Designing a nanobody against a bacterial nucleotidyl transferase domain protein

The target is a bacterial protein containing a polymerase nucleotidyl transferase domain. Its sequence, which may represent one domain of the full protein, is: MSAVPTLESEAIAKLCRAHGVSRLVIFGSAVRGDWDPATSDLDFLVEFHPSTPSLFGAYFNLKDGLEQLLGSPVDLVMARAMENPYFADSVAENSRVMYAA

The binder is a nanobody (VHH) with the starting sequence: EVQLVESGGGLVQPGGSLTLSCAASGFTFSKYVLAWYRQAPGKKRELVAGIFRYNYAAYMDSVKGRFTISRDNAKNSVYLQMNSLRAEDTAVYYCARENPRPRGSPERYFSWGQGTLVTVSS

Residues are numbered sequentially along each chain, not by an antibody scheme. The target site includes a helix bearing nonpolar and aromatic L55, F56, Y59 and F60, followed by charged K63, D64 and E67. Around it lie strand residues D75, V77 and M78, helical R80 and A81, and loop residues including D41 and P73.

In the starting design, binder V33 and A35 in CDR1, framework L47, and F52 in CDR2 gather around target F56, while CDR3 arginines reach target D64 and E67. All structures here are computed rather than measured, and each binding outcome is a prediction drawn from them. Every trial is compared with the parent, the best design up to that point.

Trial 1, R103F+R108K, leaves predicted affinity about the same, and the parent stays. Binder R103 rests against target P73, and R108 touches target F60 and pairs with D64; neither replacement holds a steady contact. Binder R101 also loses its salt bridge to D64, but F110 gains contact with target F56, which may compensate.

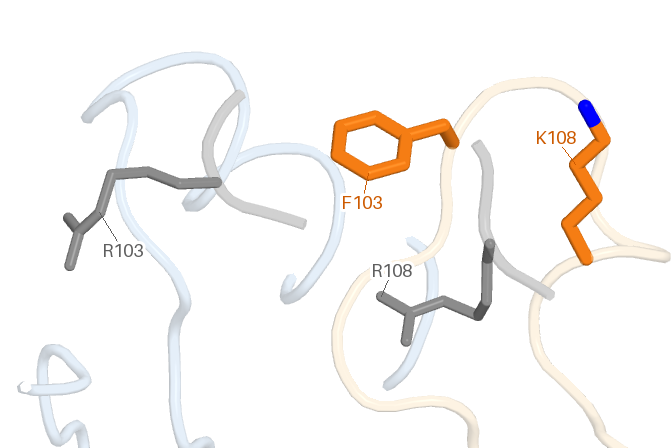
R103F+R108K is shown with the old binder laid onto the new pose, old side chains gray and new ones orange; target residues, blue elsewhere, are too distant to draw. Dashes in these pictures mark polar contacts in a single prediction; the text counts only contacts that most of the models share.

Trial 2, G50A+E98I+R101H, is disfavored by the calculation. In the parent, G50 grazes target F56, E98 lies against F60, and R101 forms salt bridges with D64 and E67. Histidine is shorter than arginine and mostly neutral, so weaker charge pairing is plausible, but the variant cannot be placed reliably on the target.

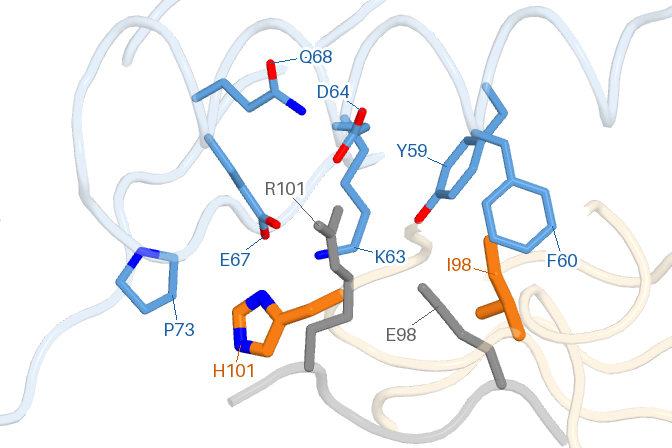
Binder R101H and E98I are shown with target residues including F60, D64 and E67.

In trial 3, R53Y+R101S gives a predicted loss. Both substitutions remove a positive charge that meets a target carboxylate, D75 for binder R53 and D64 and E67 for binder R101. Losing these attractions could explain the result, although the new binding geometry is uncertain.

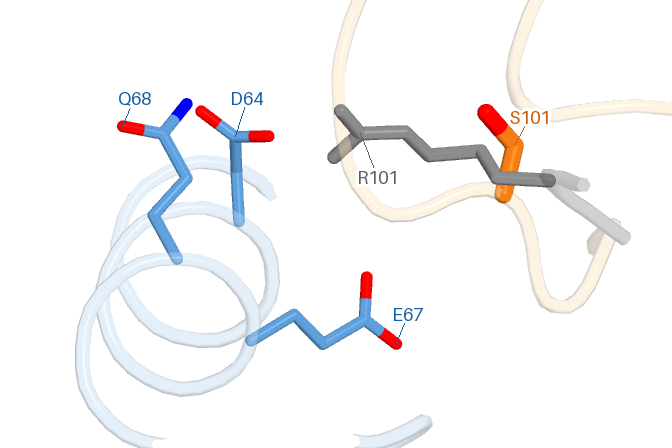
Binder R101S is shown beside target D64, E67 and Q68.

Trial 4 introduces F52W+E98M, which is expected to hurt. Binder F52 sits among target F56, Y59 and M78, where a larger indole may not fit, and E98 contacts target F60. The model offers no dependable arrangement for the variant, and the two effects cannot be separated.

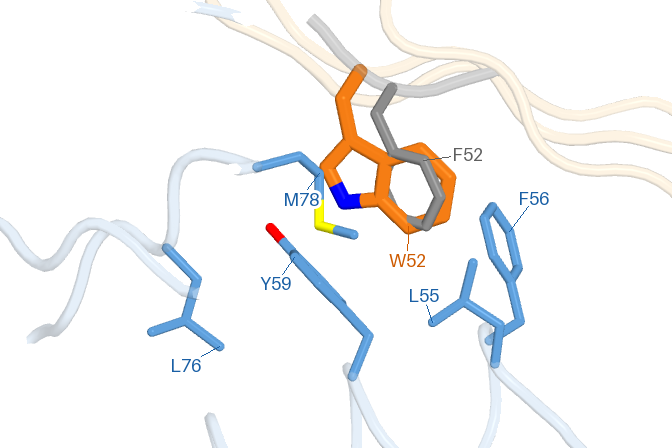
Binder F52W is shown among target L55, F56, Y59, L76 and M78.

With V33T+Y54F+Y56G in trial 5, predicted affinity is lower. Binder V33 touches target F56, Y59 and F60, Y54 meets V77, A81 and N84, and Y56 covers L55, M78 and R80. Threonine brings a hydroxyl to an aromatic patch, and glycine removes a side chain altogether. Either could be costly, though no reliable pose shows how.

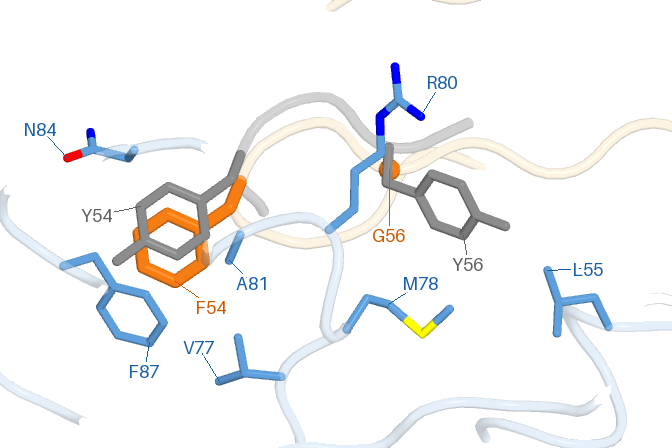
Binder Y54F and Y56G are shown with target residues including L55, M78, R80 and A81.

Trial 6, Y54F+P100K, is favored by the calculation and becomes the parent. Binder F54 keeps target A81 and N84 and exchanges V77 for F87. In CDR3, where P100 has no steady partner, K100 forms a salt bridge with target D41 and a backbone hydrogen bond to K63. The binder shifts, so that its E98 hydrogen bonds to target Y59 and its Y109 engages F60 and N61, while its R101 loses the bridge to D64. Replacing proline adds a charge and frees the backbone, which may let the loop settle differently, but F54 could also contribute.

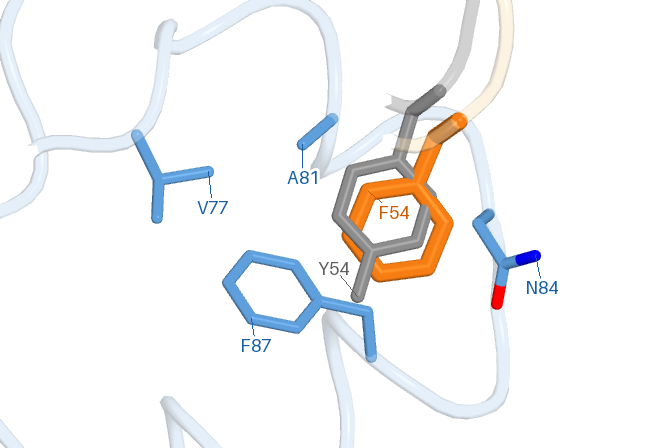
Binder Y54F is shown with target V77, A81, N84 and F87.

Trial 7, E98I+Y109H+F110I, produces a large predicted loss. All three parent residues touch target F60. In addition, binder E98 and Y109 hydrogen bond to target Y59 and N61, respectively, and F110 reaches target F56. The variant has no trustworthy pose, but disturbing these contacts together probably loosens the hold of CDR3 on the helix.

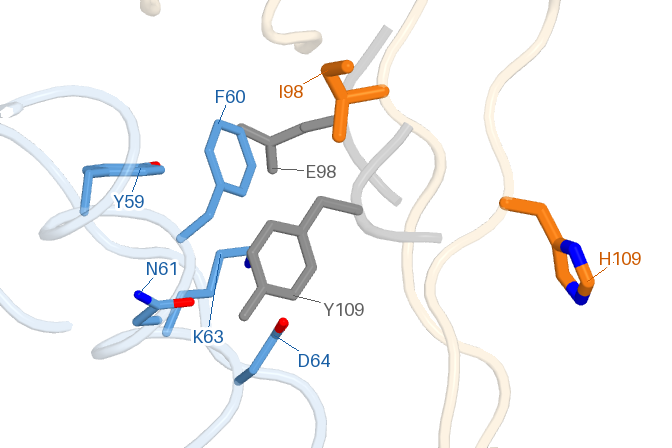
Binder E98I and Y109H are shown against target Y59, F60, N61, K63 and D64.

In trial 8, A58D+Y109R is predicted to be roughly neutral and is not carried forward. Unlike A58, binder D58 contacts target F56 and hydrogen bonds to the backbone of L55 and F56. Binder R109 keeps target F60 and trades the N61 hydrogen bond for salt bridges with D64 and E67, while K100 gains a bridge to target D75. However, R109 also approaches target K63, and repulsion there, or the cost of desolvating the new charges, may offset these additions.

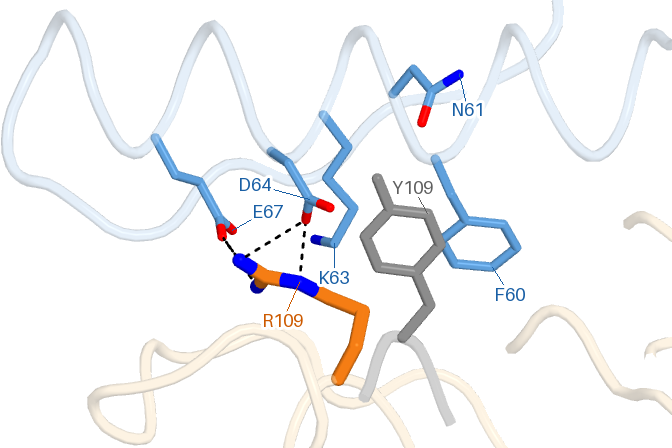
Binder Y109R is shown with target F60, N61, K63, D64 and E67.

Trial 9, A57T+Y109E, is predicted to destabilize the complex. Binder position 57 has no steady contact before or after, whereas E109 gives up the tyrosine's contacts with target F60, N61 and D64. The pose shifts, restoring the bridge from binder R101 to D64 but breaking the E98 hydrogen bond to target Y59 and parting F110 from target F56. A carboxylate near acidic D64 is the likelier cause.

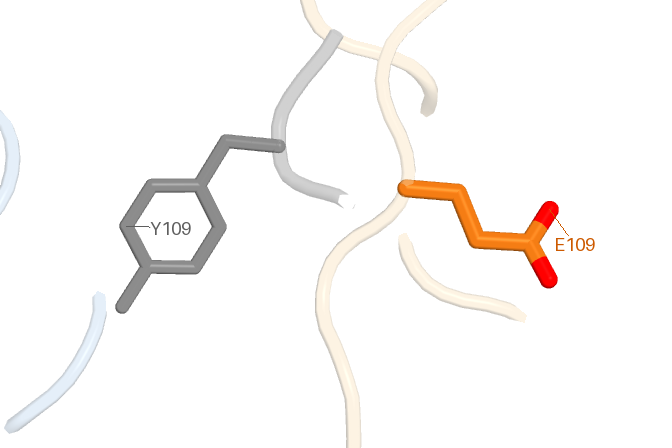
Y109E is shown with the old binder laid onto the new pose and no target residue near enough to draw.

Trial 10, K100P+Y109F, lowers predicted affinity. Restoring proline removes the links to target D41 and K63. Binder F109 lacks the hydroxyl for bonding to target N61 and holds no steady contact. The binder moves, and although its R101 pairs with target D64 and E67, its F110 leaves F56 and F60. Those salt bridges apparently cannot replace the lost CDR3 contacts.

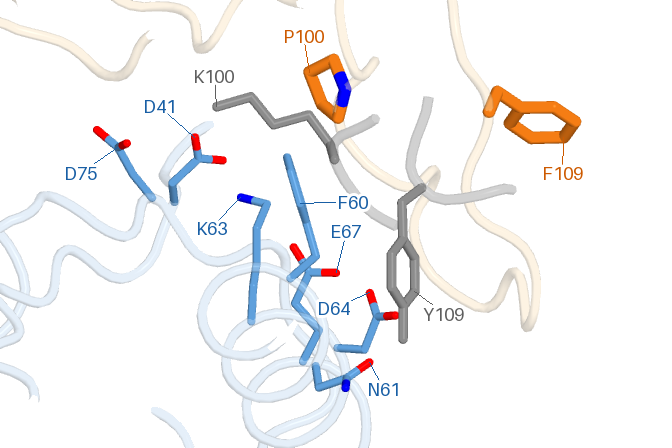
Binder K100P+Y109F is shown with target residues including D41, F60, N61 and K63.

The calculation strongly disfavors F52L+Y56Q+P102Y in trial 11. The rings of binder F52 and Y56 together cover target L55, F56, Y59, M78 and R80, while P102 lies against D64. Less aromatic surface in CDR2 or an altered CDR3 backbone could be responsible; the variant's placement is too uncertain to tell.

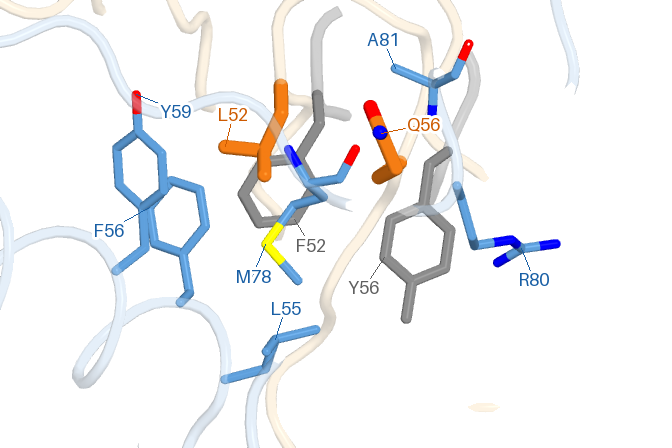
Binder F52L and Y56Q are shown with target residues including L55, F56, Y59 and M78.

Trial 12, N55G+Y56D+Y109R, yields a predicted gain and is adopted as the parent. Binder G55 makes a backbone hydrogen bond to target R80 that N55 lacks. D56 releases target L55 but stays against M78 and R80, whose positive charge may suit it. Binder R109 retains target F60 and pairs with D64, this time without a close approach to K63. Elsewhere, binder F52 picks up target L55, F54 reaches V77, K100 switches from D41 to D75, and E98 loses its hydrogen bond to Y59. No single substitution can be credited.

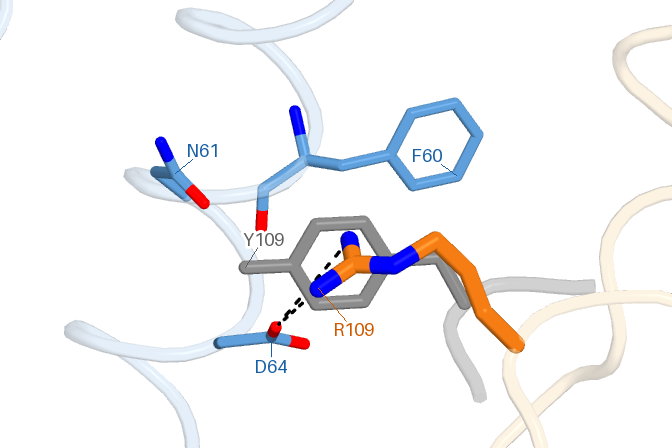
Binder Y109R is shown beside target F60, N61 and D64.

In trial 13, V33I+A58D is predicted to stabilize the complex, and both substitutions are kept. Binder I33 meets target F56 and Y59 as valine does, perhaps filling the space more fully. Where A58 only brushes target L55 and F56, D58 lies against them and hydrogen bonds to their backbone, a natural role for aspartate near the start of a helix. CDR3 also adjusts: K100 trades target D75 for a backbone bond to K63, R101 reaches D41 and P73, and R103 releases P37 and A38. Since A58D also appears in neutral trial 8, any benefit from it may depend on context.

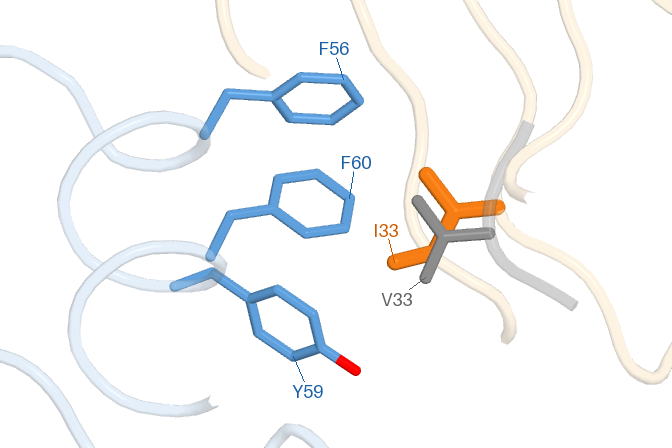
Binder V33I is shown against target F56, Y59 and F60.

Trial 14, A57T+P102E, is expected to help and supplies the new parent. Binder position 57 only skims target L55 with either side chain, and position 102 has no steady contact before or after. Binder R103 now lies against target D64 and E67, suggesting an indirect effect on the loop, but the substituted residues' own contacts do not explain the result.

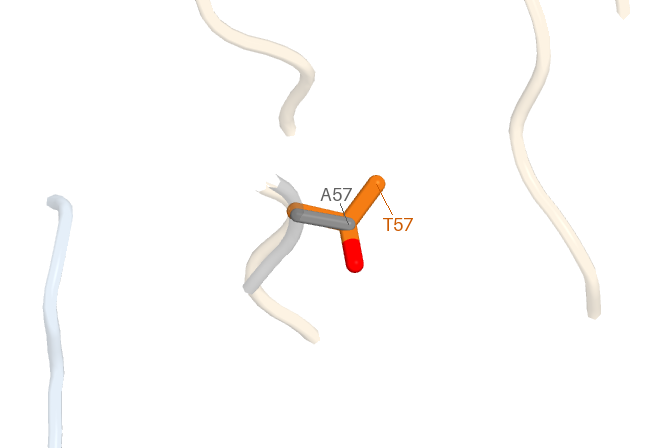
Binder A57T is shown with no target residue close enough to draw.

With I33T+D56G+R109E in trial 15, predicted affinity is far lower. Binder T33 keeps target F56 but loses Y59 and F60, and G56 leaves M78 and scarcely reaches R80. E109 replaces the salt bridge to target D64 with a close approach of like charges. Binder E98 gains interactions with target Y59 and K63, which seem too little to offset the thinner packing and repulsion.

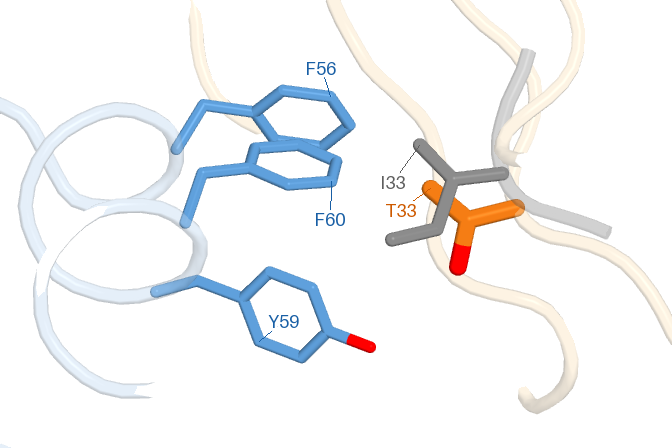
Binder I33T is shown with target F56, Y59 and F60.

Trial 16, R101M+R109E, is disfavored by the calculation. Binder M101 touches target E67 and P73 but cannot pair with D41, and E109 loses both F60 and D64. Binder K100 and R103 also lose contacts with the helix, although R53 pairs with target D75. Removing positive charge opposite an acidic surface is a reasonable explanation, consistent with trials 9 and 15.

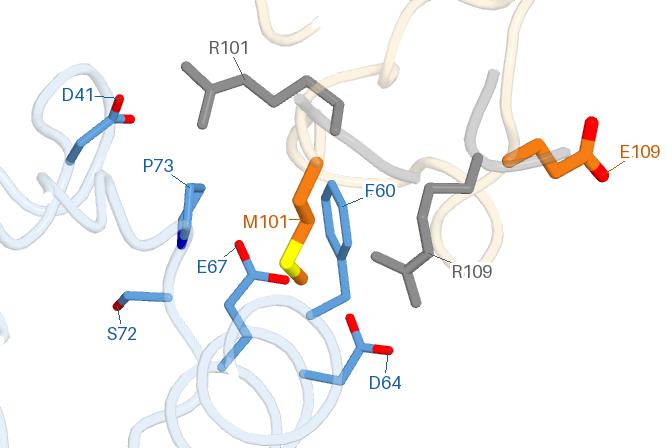
Binder R101M+R109E is shown with target residues including D41, F60, D64, E67 and P73.

The best design overall comes from trial 14 and carries V33I+Y54F+N55G+Y56D+A57T+A58D+P100K+P102E+Y109R. Its predicted affinity is far higher than that of the starting design, and its interface is modeled with confidence. Its sequence is: EVQLVESGGGLVQPGGSLTLSCAASGFTFSKYILAWYRQAPGKKRELVAGIFRFGDTDYMDSVKGRFTISRDNAKNSVYLQMNSLRAEDTAVYYCARENKRERGSPERRFSWGQGTLVTVSS

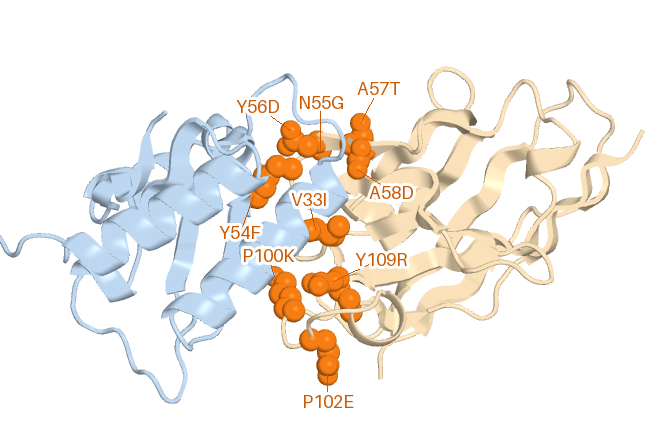
The whole final complex is shown with the target pale blue, the binder pale orange and side chains that differ from the start as orange spheres.

The predictions favor a binder that surrounds target L55, F56, Y59 and F60 with nonpolar side chains, here I33, A35, L47, F52 and F110. In CDR2 they favor phenylalanine at 54 against target V77 and A81, glycine and aspartate at 55 and 56 beside target R80, and aspartate at 58 to accept backbone hydrogen bonds. In CDR3 they favor keeping E98 against target F60 and placing basic residues at 100, 101, 103 and 109, near target D41, D64 and E67.

Because substitutions always come in groups, preferences at single positions remain inferences. With that caution, the predictions argue against threonine at binder position 33, glycine at 56 and replacement of F52, E98 or R101, and most clearly against glutamate at 109, opposite target D64.